# Binder notes: a helical face on a bacterial antitoxin

The target is a bacterial antitoxin, shown here as a chain that may be only one domain of the full protein. Antitoxins of this kind typically hold a partner toxin in check. The binder is an 88-residue minibinder built from helices.

Target sequence: MKLSSKIKPLSYLKVHASEIIRNINKEKEPLIITQNGEAKVVLQDIDSYEQTQETLNLLKILALGNKQIEEDKIKPSSDVFDKIYKSNENA

Starting binder sequence: DNLFSFFSSDPESPEALREQFRQILPVAKKAVAKAEEDADGDESRLIRLLRQALGIFEILDKRGKALDEKLLKQAIPVFERVLRILQQ

The predicted pose of the binder on its target:
């Protein structure tokens, strides 16, 4: 990827907006827009944005699920013990 | 083909929510396996994560422990959206 083709000033966006949208949707590569020589905005196709958001959601779900697996390894299975204990209880 | 019909239910109880997941799981696993055969580039990461998430939830379900209702309610819509992305 050439950085010069992926970083453009705001003035370029103002003149080439339709072409930029077509190219971003075709190539799936983000475009960085600068103002006064500073990067200010990332333009990204909606499909890539959606995939990134769902990737983050899956990572969160994985972390929470792994946490529950590790907590289950530490804690005894009290529900099973409660059923056995109560069925044998003479009180 | 009717995978997404399982996602449209609105379960009224924690038990119904777990049953929804149990109906989704085998069909989702089959869809993931097929997507892995055809996957290229960026889709491979999304597929691996979905497979791992389905696997974790299957482990939790098989251990006879109830899945956290909040976690399952969060996960099922994400599974649906990811599966729809993979089948585009």
């Amino acid at each position: 990827m050439k950085l010069s083709s992926k970083i453009k000033p705001l003035s370029y966006l103002k003149v080439h907006a339709s072409e930029i949208i077509r190219n971003i949707n075709k190539e799936k590569e983000p475009l960085i827009i600068t103002q006064n020589g500073e990067a200010k905005v990332v333009l990204q196709d909606i499909d890539s944005y959606e995939q990134t958001q769902e990737t983050l959601n899956l990572l969160k779900i994985l972390a929470l699920g792994n946490k529950q697996i590790e907590e289950d390894k530490i804690k005894p299975s009290s529900d099973v013990f409660d059923k056995i204990y109560k069925s044998n209880e003479n009180a | 083909d009717n995978l997404f019909s399982f996602f449209s239910s609105d379960p009224e109880s924690p038990e119904a929510l777990r049953e929804q997941f149990r109906q989704i799981l085998p069909v989702a696993k089959k869809a993931v396996a097929k997507a892995e055969e055809d996957a290229d580039g960026d889709e491979s990461r999304l597929i691996r994560l979905l497979r791992q998430a389905l696997g974790i939830f299957e482990i939790l379900d098989k251990r006879g422990k109830a899945l956290d209702e909040k976690l399952l309610k969060q996960a099922i819509p994400v599974f649906e959206r990811v599966l729809r992305i993979l089948q585009q």

The site is a largely helical stretch of the target. Its surface is mixed: Leu58, Ile61, Leu62 and Ile69 offer greasy patches, while Glu50, Glu54 and Asp72 add negative charge around them. In the starting design, two binder helices lay against this surface. Helix 2 contributed Leu46, Leu49, Leu50, Ile56, Phe57 and Leu60. Helix 3 contributed Leu71, Val78, Phe79, Val82 and Ile85, along with Arg81, which formed a salt bridge with the target's Glu54. A short loop joined the two helices.

Structures and binding effects alike were computed, the effects coming from how a structure prediction model scored each interface; nothing was measured. Each candidate was compared with the parent, meaning the best design up to that point.

## The loop between helices 2 and 3

The first candidate carried Ala66Glu, in the binder's connecting loop. It underperformed the parent in silico by a wide margin, and the parent was kept. Ala66 had only grazed the target's Gln68, and the model found no dependable placement for the glutamate variant. So slight a contact does not explain so large a loss.

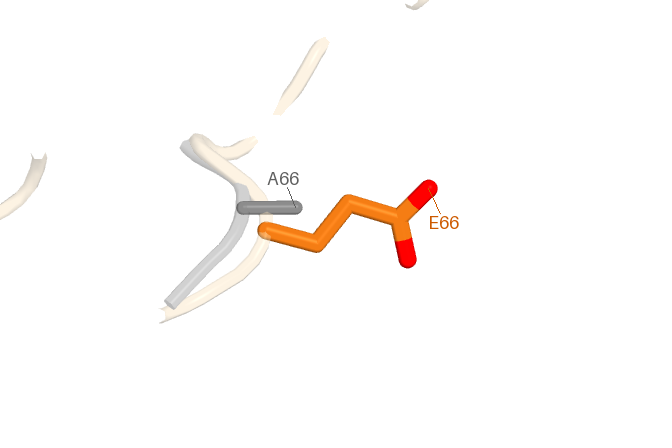
Close-up of Ala66Glu laid onto the earlier design's pose, with the old side chain in gray, the new one in orange, and no target residue (blue in these views) close enough to be drawn. Here and below, any dashes link polar atoms that lie close in one sampled model; the text goes by what most predictions agree on, which may be fewer bonds.

Asp68Val came next, two residues further along the same loop. The modelled interface deteriorated plainly, and the parent stayed in place. Asp68 had also made just a light contact with the target's Gln68, and the variant's pose could not be trusted. One possible reason is polarity: aspartate suits a polar neighbor such as glutamine, and valine does not.

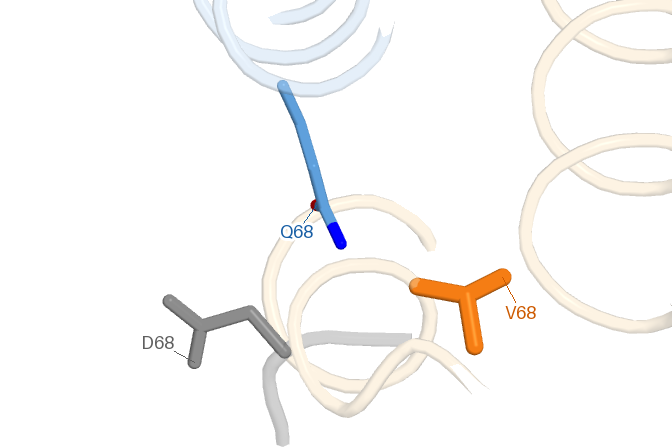
Close-up of Asp68Val laid onto the earlier design's pose, with the target's Gln68.

## Helix 2, from Leu46 to Leu60

Leu46Arg changed a residue near the start of the binder's helix 2. The candidate was predicted to destabilize the complex, by a clear amount, and was set aside. Leu46 had rested against the target's Glu54 and Thr55. Arginine could in principle have paired with Glu54, but no reliable pose emerged to show it doing so. The likely cost was the loss of a compact, nonpolar side chain.

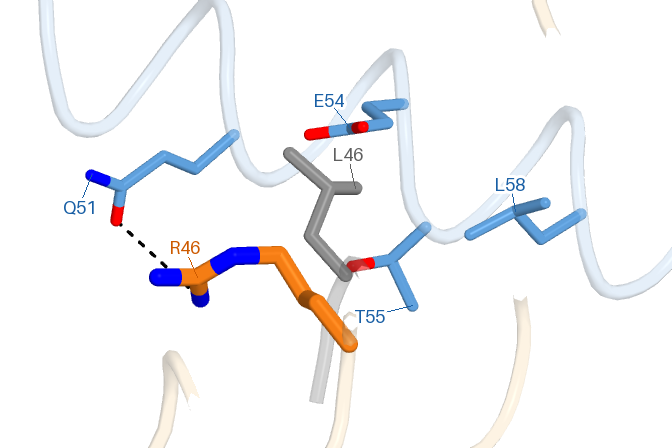
Close-up of Leu46Arg, with the target's Gln51, Glu54, Thr55 and Leu58.

Leu60Phe altered the far end of the same helix. Predicted affinity decreased sharply, so the parent remained unchanged. Leu60 had nestled against the target's Gln68 and Ile69; with phenylalanine, the model lost confidence in the arrangement. Both side chains are hydrophobic, so the added size of the aromatic ring is the likelier problem.

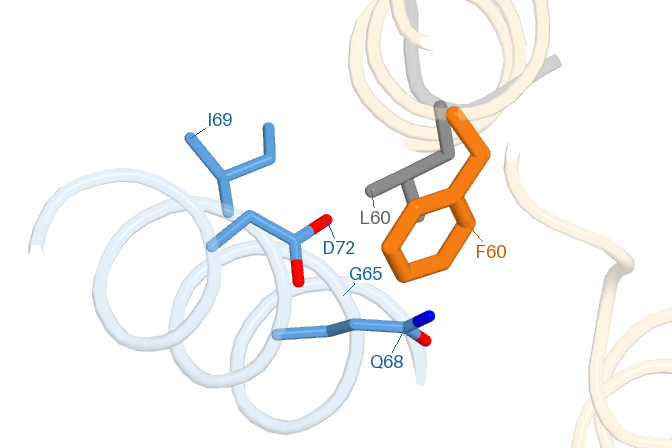
Close-up of Leu60Phe laid onto the earlier design's pose, with the target's Gly65, Gln68, Ile69 and Asp72.

Leu46Tyr returned to the start of helix 2 with an aromatic side chain. It came out far behind in the prediction and was not adopted. The leucine's contacts with the target's Glu54 and Thr55 were again at stake, and again no firm pose replaced them. Tyrosine is larger than leucine and carries a polar hydroxyl, either of which may fit poorly here.

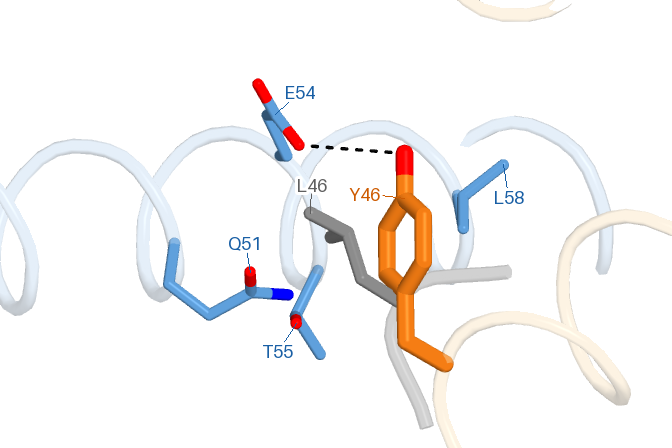
Close-up of Leu46Tyr, with the target's Gln51, Glu54, Thr55 and Leu58.

## The greasy center: Val78 and Leu50

Val78Lys placed a charged side chain in the middle of the binder's helix 3. The prediction put it level with the parent, which was retained. Val78 had touched the target's Asn57, Leu58 and Ile61; Lys78 kept only Asn57. The binder also shifted. Its Leu49, Leu50 and Ile56 each gave up a contact, with the target's Thr55, Leu58 and Leu62 respectively. Meanwhile Pro11 met the target's Tyr85, the backbone of Glu12 hydrogen-bonded to Tyr85, and Pro14 met Asp82. These gains may have offset the losses, so the result says little about lysine in the original pose.

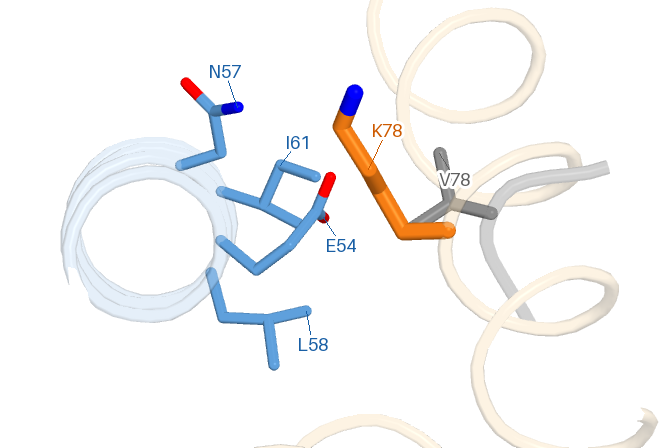
Close-up of Val78Lys, with the old binder laid onto the new pose and the target's Glu54, Asn57, Leu58 and Ile61.

Leu50Trp enlarged a helix 2 residue facing the same greasy patch. The modelled interface deteriorated badly, and the change was dropped. Leu50 had packed against the target's Leu58, whereas the tryptophan variant gave no trustworthy pose. Tryptophan is hydrophobic too, which again makes excess bulk the plausible fault.

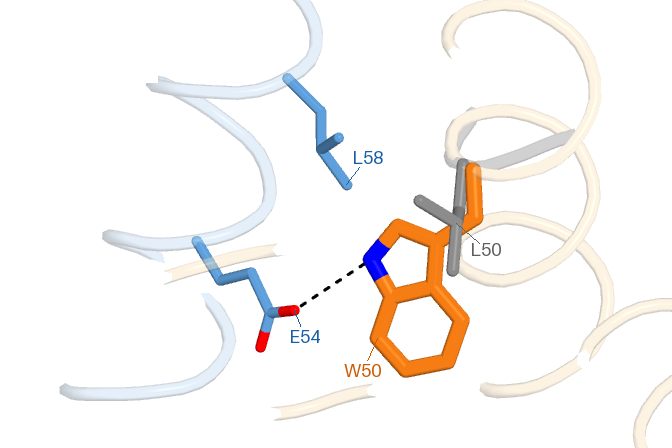
Close-up of Leu50Trp, with the target's Glu54 and Leu58.

## The start of helix 2, beside Gln51

Glu43Lys reversed the charge of a residue one helical turn before Leu46. It outperformed the parent in silico by a large margin and became the new parent. Glu43 had made no steady contact with the target, and Lys43 only brushed Gln51. Elsewhere, the binder's Arg63 now packed against the target's Asp72. Direct contact accounts for little of the gain. Charge may account for more, since this part of the target also carries Asp47, Glu50 and Glu54, which should favor a positive neighbor over a negative one.

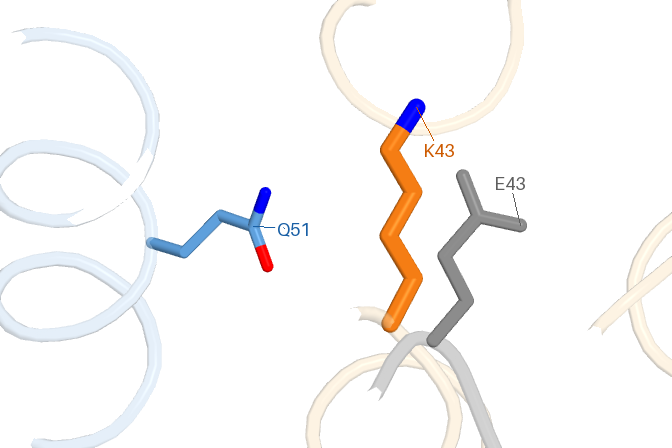
Close-up of Glu43Lys, with the target's Gln51.

Lys43Thr then replaced that lysine with a short, neutral side chain. Predicted affinity fell steeply, and Lys43 was kept. Threonine touched the target's Gln51 as lightly as lysine had, so the listed contact cannot separate the two. The missing positive charge is a reasonable explanation.

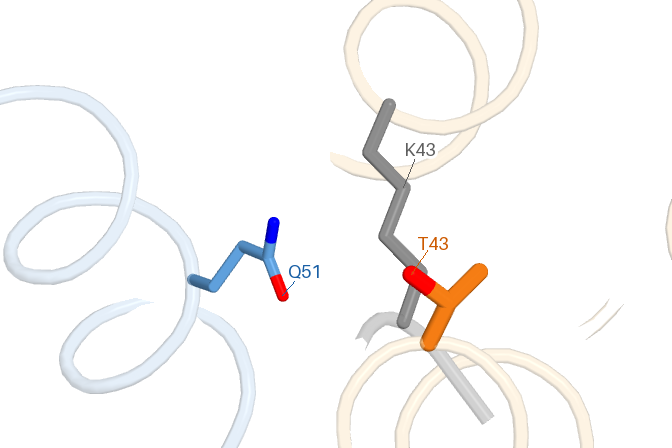
Close-up of Lys43Thr, with the target's Gln51.

## The loop and the middle of helix 3

Ala66Glu was tried once more, now in the Lys43 parent. This time the prediction showed essentially no change, and the parent stood. Neither alanine nor glutamate made a steady contact with the target, which fits the flat result. The contacts do not reveal why the same change had cost so much in the starting design.

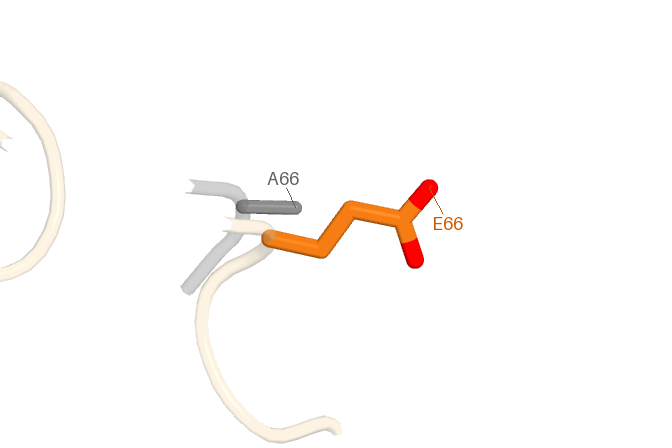
Close-up of Ala66Glu, with no target residue close enough to be drawn.

Ala75Gly trimmed a small side chain in the binder's helix 3. The candidate matched the parent in silico and was not carried forward. Ala75 had packed against the target's Ile61, and glycine merely skimmed it. Alanine's single methyl group is a small thing to lose, which may be why the prediction hardly moved.

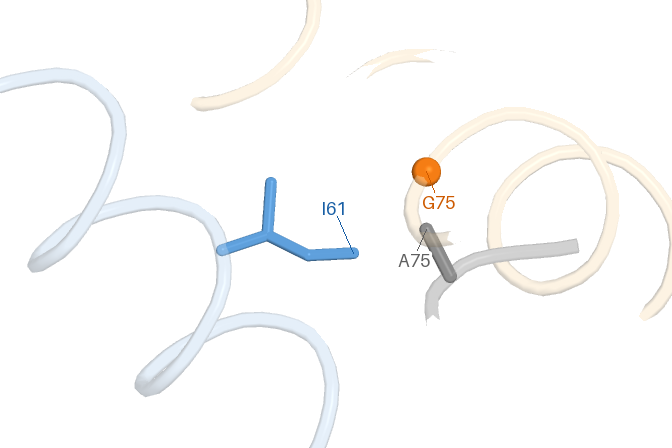
Close-up of Ala75Gly, with the target's Ile61.

## Helix 2: polarity at 46, size at 60

Leu46Gln offered a polar side chain of roughly leucine's size. It was predicted to destabilize the complex strongly, and the parent was kept. The glutamine did find partners: its side chain hydrogen-bonded to the backbone of the target's Gln51 and to Thr55. Yet leucine's packing on Glu54 and Thr55 was gone, as were two contacts elsewhere, Arg63 with the target's Asp72 and Val82 with Glu54. The new hydrogen bonds apparently did not repay the lost nonpolar packing.

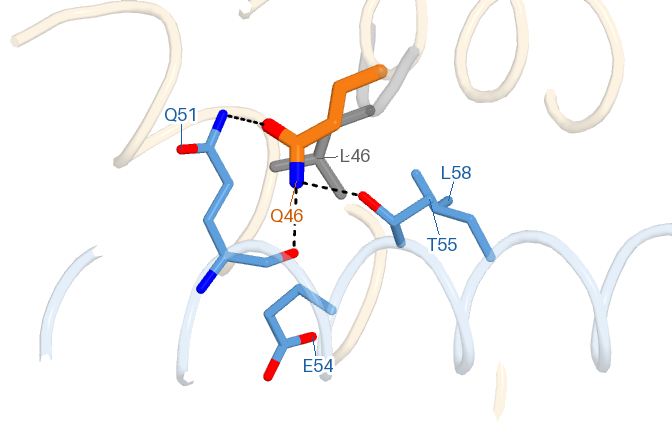
Close-up of Leu46Gln, with the target's Gln51, Glu54, Thr55 and Leu58.

Leu60Ala cut back the side chain at the end of helix 2. Predicted affinity held steady, and the parent was retained. Leucine's contacts with the target's Gln68 and Ile69 disappeared, and so did the packing of Arg63 on Asp72. Those contacts therefore seem to contribute little to the prediction, and a smaller side chain was tolerated here.

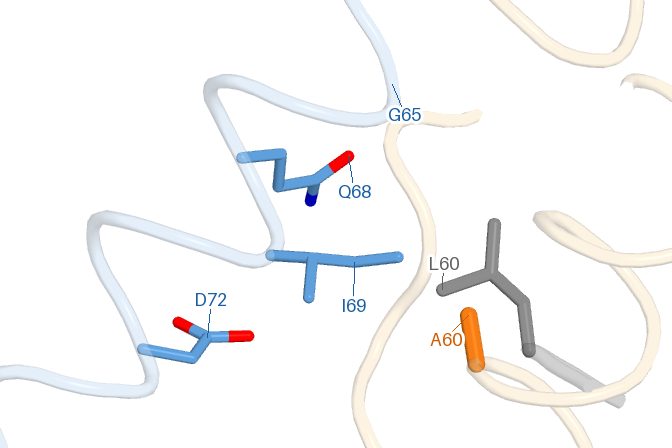
Close-up of Leu60Ala, with the target's Gly65, Gln68, Ile69 and Asp72.

## Helix 3 beside Glu54

Val82Tyr put a large aromatic residue late in the binder's helix 3. The candidate came out far behind in the prediction and went no further. Val82 had fitted against the target's Glu54 and Leu58, and with tyrosine the model could not settle on a pose. Tyrosine is much bulkier than valine, so crowding is a fair inference.

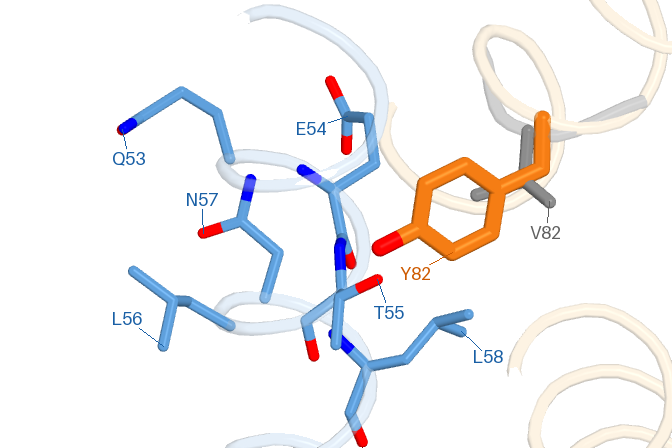
Close-up of Val82Tyr laid onto the earlier design's pose, with the target's Gln53, Glu54, Thr55, Leu56, Asn57 and Leu58.

Ile85Lys changed a residue one turn further along that helix. The modelled interface deteriorated severely, leaving the parent as it was. Ile85 had packed on the target's Glu50, Gln51 and Glu54. Lys85 formed salt bridges with Asp47 and Glu50 and still packed on Glu50 and Gln51, but it lost Glu54. Even with well-matched charges, the exchange seems not to have made up for isoleucine's nonpolar bulk.

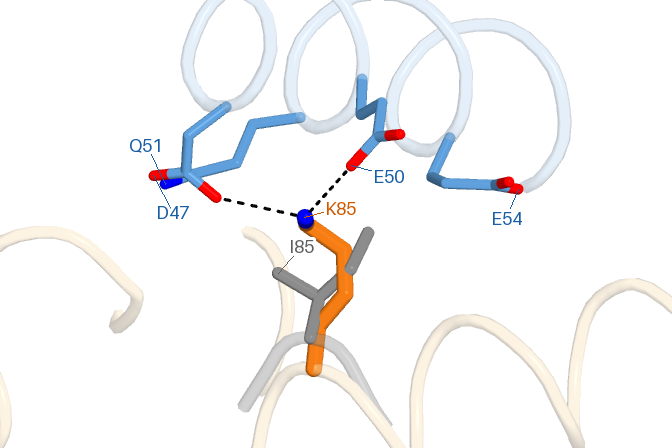
Close-up of Ile85Lys, with the target's Asp47, Glu50, Gln51 and Glu54.

## Position 43 and the loop at 65

Lys43Leu tested a greasy side chain at the start of helix 2. It underperformed the parent in silico by a wide margin, and lysine stayed. Leucine brushed the target's Gln51 just as lysine had, while Arg63 lost its packing on Asp72. Like threonine, leucine lacks a positive charge, which again points to charge rather than contact area.

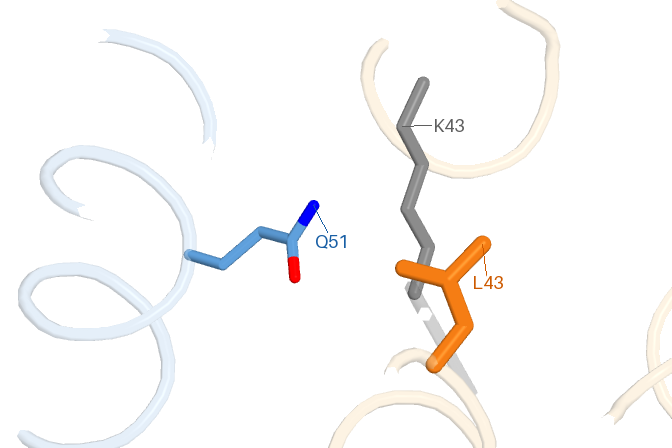
Close-up of Lys43Leu, with the target's Gln51.

Lys65Tyr exchanged a charged loop residue for an aromatic one. The candidate was predicted to stabilize the complex, plainly though less dramatically than Glu43Lys had, and it became the parent. Lys65 had held a salt bridge with the target's Asp72; Tyr65 instead packed on Ile74 and Lys75. The binder shifted as well. Ile56 lost the target's Gly65 and Ile69, and Leu60 lost Gln68, but the backbone of Glu12 hydrogen-bonded to Tyr85 and Pro14 packed on Asp82 and Tyr85. Tyrosine's broad ring may suit its new neighbors, though its own share cannot be separated from that of the shift.

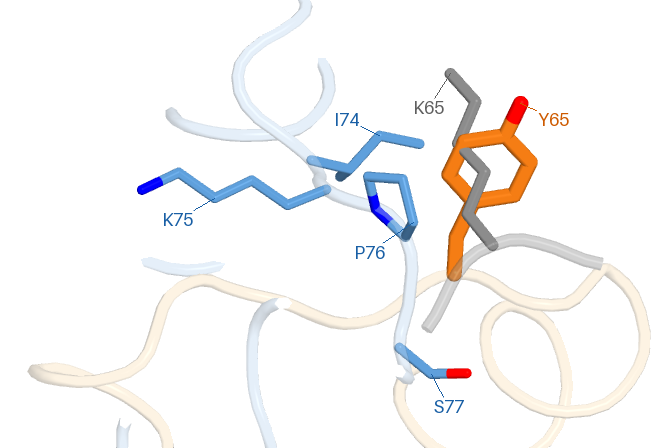
Close-up of Lys65Tyr, with the old binder laid onto the new pose and the target's Ile74, Lys75, Pro76 and Ser77.

## The complete interface

The best design overall was this Tyr65 candidate, which differs from the start by Glu43Lys + Lys65Tyr. In the prediction it came out far ahead of the starting design, with a confident interface.

Final binder sequence: DNLFSFFSSDPESPEALREQFRQILPVAKKAVAKAEEDADGDKSRLIRLLRQALGIFEILDKRGYALDEKLLKQAIPVFERVLRILQQ

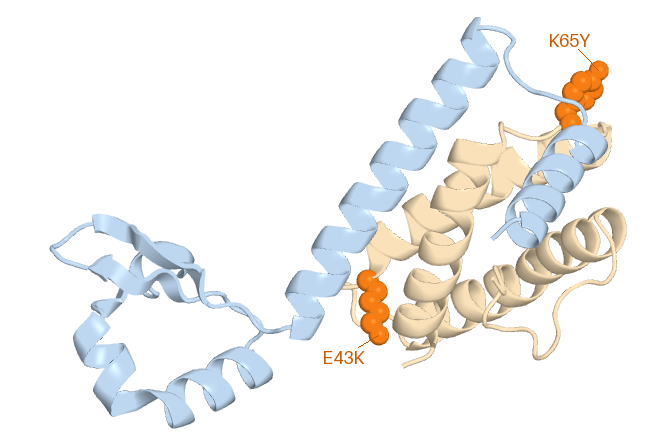
The whole final complex, with the target in pale blue, the binder in pale orange, and the side chains that differ from the start as orange spheres.

## What this target wants from a binder

The predictions favor a nonpolar core on helices 2 and 3, set against the target's Leu58, Ile61 and Leu62. Leu46 was the most demanding position tested: arginine, tyrosine and glutamine all lost ground, so a compact, greasy side chain is favored there. Leu50, Val82 and Ile85 also appear best left hydrophobic. The first two did not accept a large aromatic, and Ile85 did not accept lysine despite its new salt bridges, although each was tested only once.

Position 43 favors a positive charge. Lysine far outscored glutamate, threonine and leucine while barely touching the target, so the nearby acidic residues are a likely but unproven cause. In the loop, position 65 favors tyrosine over lysine, with packing on the target's Ile74 and Lys75, and Asp68 is better kept than changed to valine.

Some positions were more forgiving. Ala75 tolerated glycine, and Leu60 tolerated alanine but not phenylalanine, though those two were tried in different parents. Val78 accepted lysine only alongside a shifted pose, and Ala66Glu was harmful in one parent and neutral in the other, so neither supports a firm rule.

What the predictions advise against is adding bulk to a helix face that is already closely packed, or giving up nonpolar packing for a new hydrogen bond or salt bridge. Charge looked most useful at the edge of the site, beside the target's acidic residues.